Mutating a nanobody against a TrkA family potassium uptake protein

The target is a TrkA family potassium uptake protein from Eubacteriales.

Target sequence, possibly one domain of the protein: MAKDTKQYLIFGVGRFGSALARKLSEDGHEVLAVDSDENRVRSIAPYVMQALQMEASDEEGVRSLGVRNFDAVVVSIGDNLKNSILMTLTCKDLGARYLVAKAADEAHARVLEKIGADRVVFPERDAGIRLAKTISSPNVRELMSLSGGFTLEDVRAPEAWVGHTLKQLDIRRRYNVSILLISRNGEAPITPNADTLINRGDELLVLGMQDDVNNVERLVQA

Starting nanobody, numbered sequentially like the target: QVQLQESGGGLVQAGGSLRLSCAASERISSFLSMGWYRQAPGKEREFVATIGTSGMHVYADSVKGRFTISRDNAKNTVYLQMNSLKPEDTAVYYCAALEKKNKRTVLYWGQGTQVTVSS

Folding the sequences together gives this model.
Amino acid sequence: MAKDTKQYLIFGVGRFGSALARKLSEDGHEVLAVDSDENRVRSIAPYVMQALQMEASDEEGVRSLGVRNFDAVVVSIGDNLKNSILMTLTCKDLGARYLVAKAADEAHARVLEKIGADRVVFPERDAGIRLAKTISSPNVRELMSLSGGFTLEDVRAPEAWVGHTLKQLDIRRRYNVSILLISRNGEAPITPNADTLINRGDELLVLGMQDDVNNVERLVQA
Amino acid sequence: QVQLQESGGGLVQAGGSLRLSCAASERISSFLSMGWYRQAPGKEREFVATIGTSGMHVYADSVKGRFTISRDNAKNTVYLQMNSLKPEDTAVYYCAALEKKNKRTVLYWGQGTQVTVSS
Repeated sequence: MAKDTKQYLIFGVGRFGSALARKLSEDGHEVLAVDSDENRVRSIAPYVMQALQMEASDEEGVRSLGVRNFDAVVVSIGDNLKNSILMTLTCKDLGARYLVAKAADEAHARVLEKIGADRVVFPERDAGIRLAKTISSPNVRELMSLSGGFTLEDVRAPEAWVGHTLKQLDIRRRYNVSILLISRNGEAPITPNADTLINRGDELLVLGMQDDVNNVERLVQA
Repeated sequence: QVQLQESGGGLVQAGGSLRLSCAASERISSFLSMGWYRQAPGKEREFVATIGTSGMHVYADSVKGRFTISRDNAKNTVYLQMNSLKPEDTAVYYCAALEKKNKRTVLYWGQGTQVTVSS
């Protein structure tokens, strides 16, 4: 049985970049971490396959790394707009297979997209949005966004559903969502069927289009 | 100034093997990385393989599984073992070393060694 070990190149190992590098390495992948700051390089070195000190402006040095031969390249330079743009452009020109860039704000993101980053991320903004959703809506937890507008969310059972079976509620027809699992009392998840009864306090793993899942969420508020 | 000397090139039949060597004038353990590039007639120089100080290897897709890069710090030498050679591997092979100098990095090149694979 073959293992699918991949190779990743990460420019910038501040807070986001170092967490990314460590997680990829923990999952068994080979990571080359690069930063201009010697202290950051020293700090990440025990956790990755290799760490290098290199300036973002060193185009020949970057070329020598074999950028196009990594499965993905991540530019996570958050404290210098010029260096972020320069490194992203250099990696794009060198033929990076999949280029991810960290943006500081919307204007920065637009530039990175125009340069040709395959994905632009906003770690701090996205984390704040996720946290706001969690603390303001304790009955709902988004677990995954899927292609085509589908989402997978953990939703507390609406009070109106308590005491009824899934067959009686006709959830798929009435709400256009699927209930994949039911979590009850912290025990092993229940794989529901038509005869499954909804109990007060059940947490439902719900799959559906975002608008449809939102309608279910509104029932919880009632 | 760093000097790199390649050796081990030559003429070989398809399916054969060669081992290239690159001797450095300075300790190879002090370089950020070392690697091999090649240039076929009428083509641009292309990446073949690199090896970092901790032994991370990166290979071009066209050579992965056939070529192996290695180093010997005691001999100050980087090797490229080339197996299952194809006519498409015909090129001048260059050794390269990346060195940290002050706030910049400098990329040094060897003179190259010819590899010719006959069908």

All structures and outcomes here are computed from models of the binding interface, rather than measured.

Trial 1 puts Lys100→Arg/Lys103→Arg into the nanobody's CDR3 loop and is predicted to impair binding. In the starting design, which remains the incumbent, Lys100 rests against target Gln53 and Lys103 grazes target Glu55. Arginine keeps the positive charge with a broader tip, but the variant cannot be placed reliably, so contacts do not explain the loss.

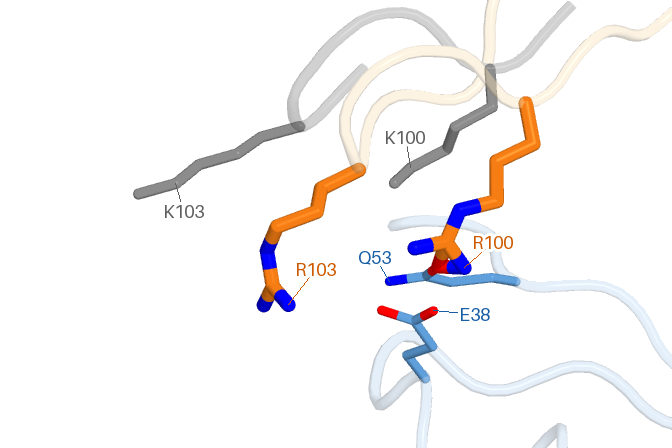
Lys100→Arg/Lys103→Arg, with old side chains in gray, new ones in orange, and target Glu38 and Gln53 in blue. Here and below, any dashes link polar atoms that lie close in one sampled model; a bond that most other predictions lack is treated as absent in the text.

Trial 2, Val58→Leu in CDR2, gives a poorer predicted binder. Val58 sits against target Phe70, and the leucine variant has no dependable pose. Both side chains are hydrophobic, which suggests that size or shape matters here.

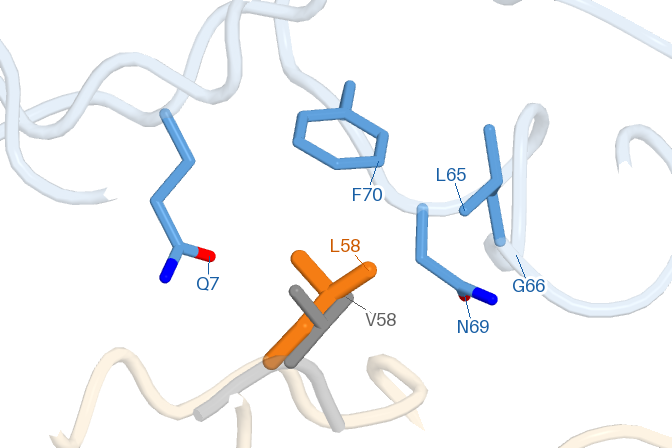
Val58→Leu with target Gln7, Leu65, Gly66, Asn69 and Phe70.

In trial 3, Val58→Ile/Lys103→Ile is predicted to impair binding. The mutations enlarge the side chain beside target Phe70 and remove a positive charge near target Glu55. Either could be responsible, and the new contacts are uncertain.

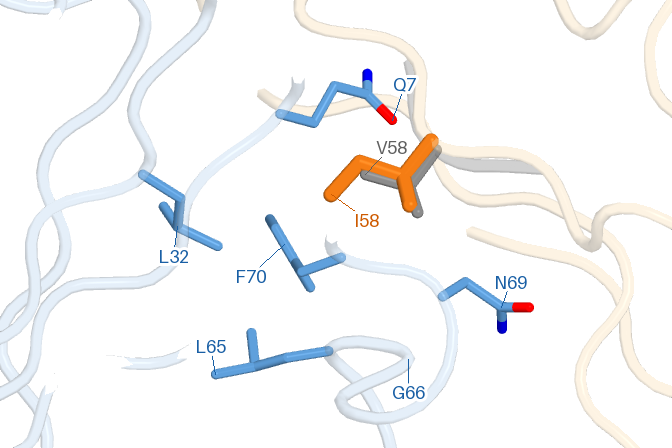
Val58→Ile with target residues including Leu32, Leu65 and Phe70.

Trial 4 combines Met56→Phe/Val58→Ser and yields a poorer predicted binder. The flexible Met56 of CDR2 nestles among target Glu30, Val31, Leu32, Met49, Gln50 and Phe70. A rigid ring may fit there less well, and serine offers Phe70 less nonpolar surface than valine does, but there is no trustworthy pose to check either idea.

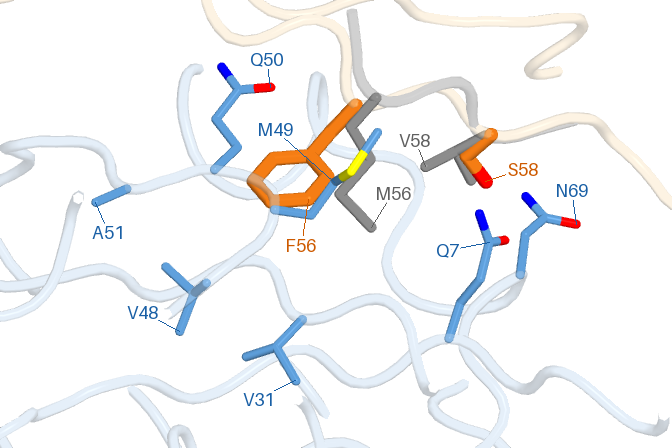
Met56→Phe/Val58→Ser laid onto the incumbent's pose, with target residues including Val31, Met49, Gln50 and Asn69.

Trial 5, Thr105→Ser in CDR3, leaves predicted binding about the same, and the incumbent stays. Serine keeps the backbone and side-chain hydrogen bonds to target Asp58 but loses threonine's packing against it. The hydroxyl therefore seems more useful than the methyl group.

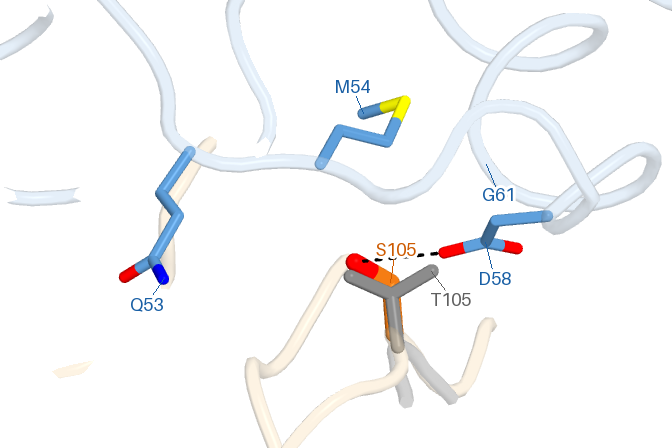
Thr105→Ser with target Gln53, Met54, Asp58 and Gly61.

In trial 6, His57→Thr/Asn102→Gly is predicted to improve binding greatly, and both mutations enter the incumbent. Position 57 in CDR2 keeps its backbone hydrogen bond to target Gln7, while position 102 in CDR3 has no consistent target contact before or after. Elsewhere, binder Leu107 gains packing against target Glu60. These small differences do not explain so large a gain, and neither mutation can be credited alone.

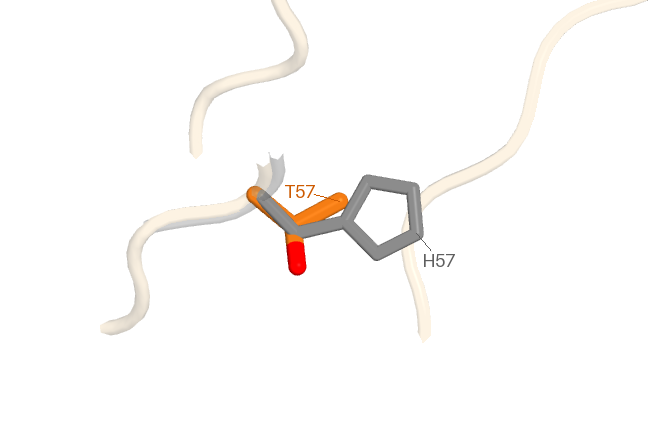
His57→Thr, with no target residue close enough to be drawn.

Trial 7 makes Gly55→Val/Tyr59→Ser in CDR2, giving a far poorer predicted binder. Gly55 only brushes target Met49, as Tyr59 does target Asn69, and the variant's placement is uncertain. Losing glycine's backbone freedom or tyrosine's bulk might disturb the loop.

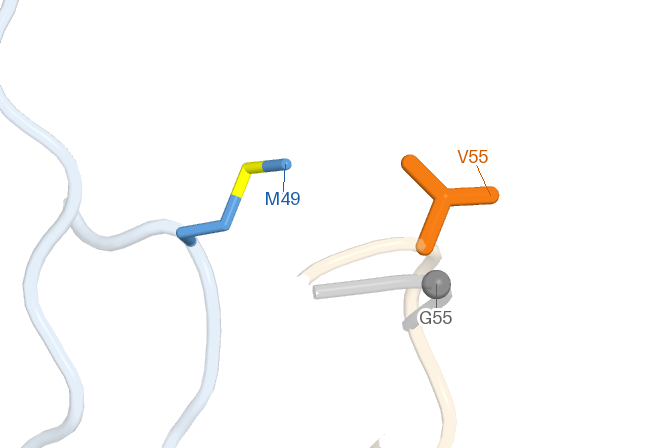
Gly55→Val with target Met49.

Trial 8, Val58→Asn, is predicted to impair binding severely. No reliable pose emerges, but a polar amide is plausibly a poor substitute for valine's hydrocarbon against the ring of target Phe70.

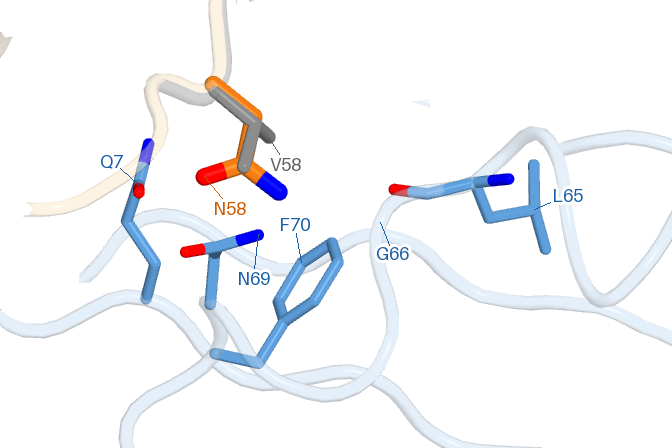
Val58→Asn laid onto the incumbent's pose, with target residues including Asn69 and Phe70.

Trial 9 pairs Ser54→His/Lys103→Asn and produces a much poorer predicted binder. Ser54 in CDR2 hydrogen-bonds to the backbone of target Met49, whereas the larger histidine only skims Met49 and Gln50. Binder position 103 stays in light contact with target Glu55 but loses its charge. The missing hydrogen bond is a plausible cause, although this pair does not isolate it.

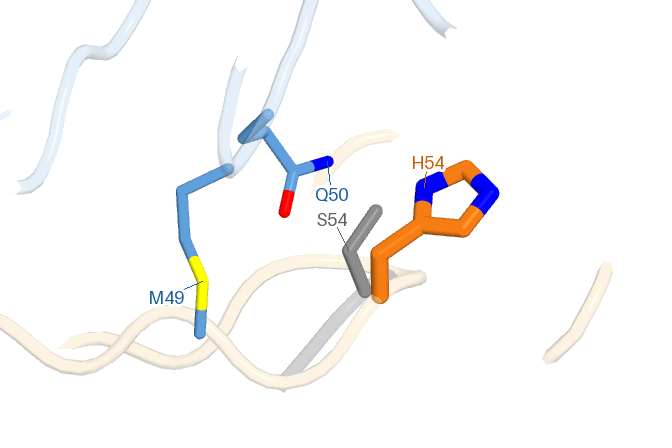
Ser54→His with target Met49 and Gln50.

Trial 10, Thr50→Tyr in CDR2, gives a better predicted binder and a new incumbent. Threonine scarcely reaches target Ser64 and Leu65, while tyrosine lies against Leu65. Binder Leu98 also gains packing against target Gly61. The aromatic ring probably helps by covering hydrophobic surface that the short side chain leaves open.

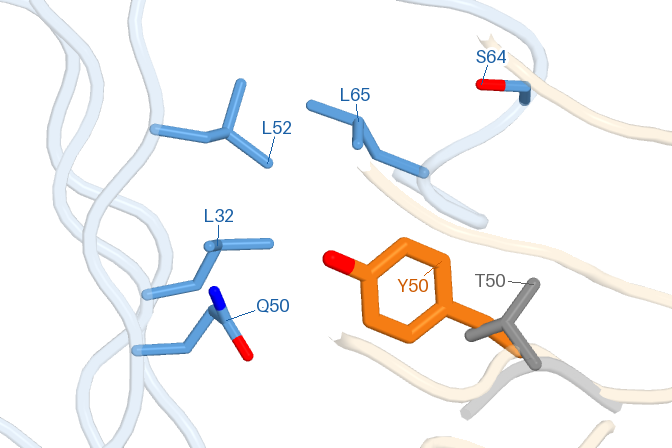
Thr50→Tyr with target Leu32, Gln50, Leu52, Ser64 and Leu65.

Trial 11 applies Val58→Asn to this incumbent, and the result is a far poorer predicted binder. Valine's contact with target Phe70 again gives way to an uncertain pose, so the binder's Tyr50 does not appear to make asparagine tolerable here.

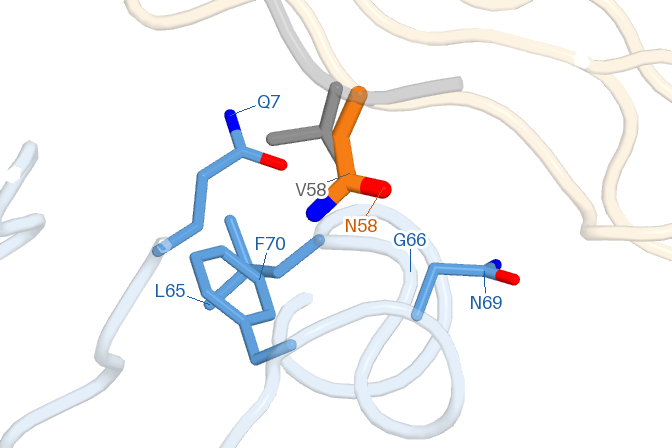
Val58→Asn with target Gln7, Leu65, Gly66, Asn69 and Phe70.

In trial 12, Tyr50→Thr/Thr105→Ser is predicted to impair binding. Ser105 preserves the hydrogen bonds to target Asp58, but Thr50 makes only glancing contact with target Leu65. Hydrogen bonds from binder Thr53 and the Ser54 backbone to target Gln50 also disappear. Read alongside trials 5 and 10, this points to removal of the tyrosine as the likely cause.

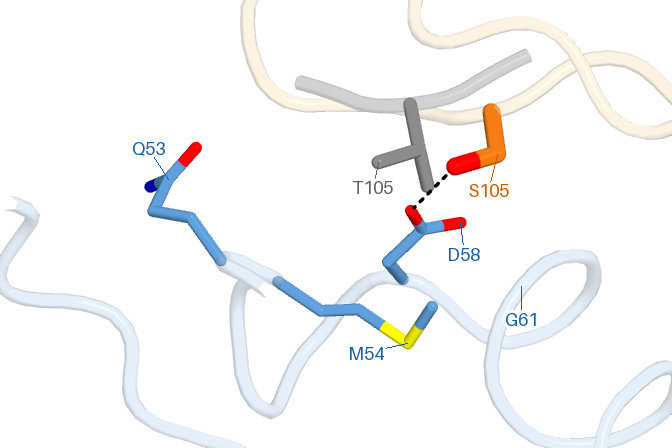
Thr105→Ser with target Gln53, Met54, Asp58 and Gly61.

Trial 13, Met56→Phe/Tyr59→Leu, is predicted to impair binding greatly. Phe56 keeps contact with target Glu30, Leu32 and Met49 and adds Phe70, but gives up Val31 and Gln50. Leu59, like tyrosine, only grazes target Asn69. Farther away, binder Leu98 and Leu107 lose their packing against target Gly61 and Glu60, respectively. Both variants carrying Phe56 fare poorly, but so do both lacking Tyr59, so the cause remains unresolved.

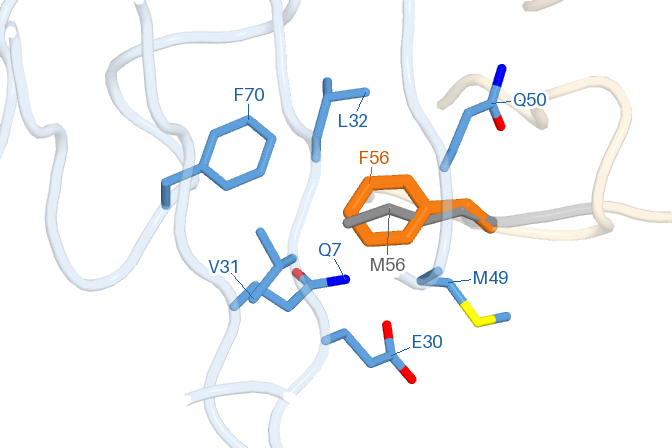
Met56→Phe with target residues including Glu30, Val31, Leu32, Met49 and Phe70.

Trial 14 introduces Tyr50→Thr/Gly52→Phe in CDR2 and is predicted to improve binding, so both mutations are carried forward. Thr50 has no consistent target contact, but where Gly52 only brushes target Gln50, Phe52 presses against target Leu32, Gln50, Leu52 and Leu65. Binder Met56 trades target Gln50 for Phe70, binder Lys100 gains packing against target Gln53, and binder Leu98 loosens from target Gly61.

Restoring Thr50 alone would simply undo the gain of trial 10, so the credit goes to Phe52. Its ring appears to take over the contact with target Leu65 while covering more of the surrounding hydrophobic patch.

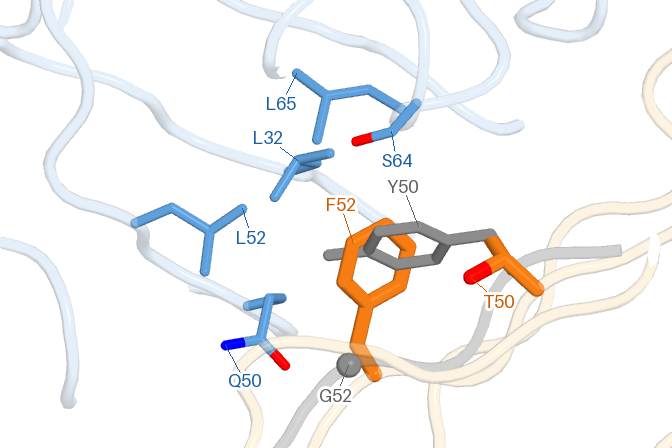
Tyr50→Thr/Gly52→Phe with target Leu32, Gln50, Leu52, Ser64 and Leu65.

In trial 15, Lys103→Arg/Thr105→Ser makes little difference to predicted binding and is not kept. Lys103 lightly touches target Gln53 and Glu55, whereas arginine lies against Glu55 and forms a salt bridge with it. Ser105 retains the hydrogen bonds to target Asp58, and binder Leu98 gains packing against target Gly61 and Ser64. Added contacts need not bring a net gain, and here the salt bridge may only repay the cost of stripping water from its charges.

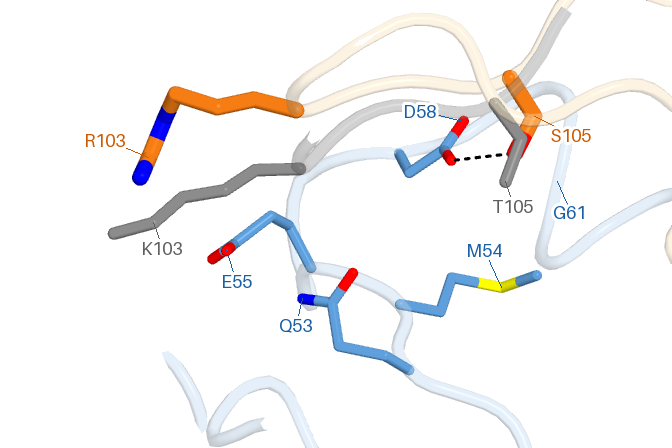
Lys103→Arg/Thr105→Ser with target Gln53, Met54, Glu55, Asp58 and Gly61.

Trial 16, Val58→Gln/Leu98→Ser, gives a poorer predicted binder. Gln58 reaches target Asn69 as well as Phe70. In CDR3, Leu98 skims target Met54, Gly61 and Ser64, of which serine retains only Ser64. Binder Ser54, Lys100 and Thr105 gain contacts, but binder Phe47 loses packing against target Gly66, as does binder Phe52 against target Gln50 and Leu52. The lost aromatic packing may outweigh the gains, though neither mutation can be singled out.

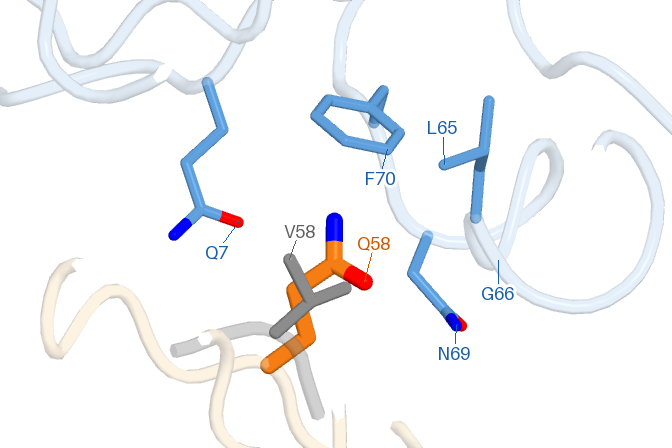
Val58→Gln with target Gln7, Leu65, Gly66, Asn69 and Phe70.

The best design overall is that of trial 14. It differs from the start by Gly52→Phe/His57→Thr/Asn102→Gly and is a far better predicted binder, with a confidently modelled interface.

Final sequence: QVQLQESGGGLVQAGGSLRLSCAASERISSFLSMGWYRQAPGKEREFVATIFTSGMTVYADSVKGRFTISRDNAKNTVYLQMNSLKPEDTAVYYCAALEKKGKRTVLYWGQGTQVTVSS

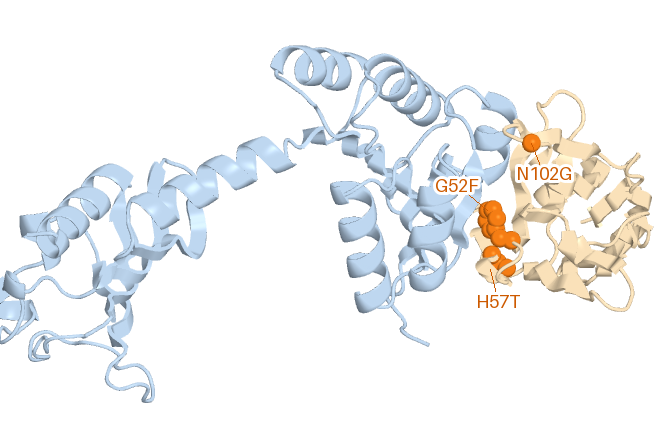
The final complex, with the target in pale blue, the binder in pale orange and side chains that differ from the start as orange spheres.

Against this target, the predictions favor a CDR2 that covers hydrophobic surface with well-fitted side chains. An aromatic ring at binder position 52 spans target Leu32, Leu52 and Leu65, and serves better than one at position 50. The binder's flexible Met56 lies across target Glu30, Val31, Leu32, Met49 and Phe70, and its compact Val58 also meets Phe70. Binder Thr57 and Gly102 are favored as a pair, for reasons the contacts leave unclear.

Small hydroxyl-bearing residues supply hydrogen bonds around this packing: binder Thr53 and Ser54 to target Gln50, Ser54 to the target Met49 backbone, and threonine or serine at binder position 105 to target Asp58. In CDR3, Lys100 engages target Gln53, and Leu107 covers target Glu60 and Ser64. Leu32 of CDR1, framework Phe47 and a salt bridge from framework Asp61 to target Arg97 also take part, though no trial mutates them.

The predictions disfavor leucine and especially asparagine at binder position 58, and no variant replacing that valine matches its incumbent. With less certainty, because the mutations come in pairs, they also argue against bulkier residues at binder positions 54 and 55, phenylalanine at 56, replacing Tyr59, and arginine at both 100 and 103.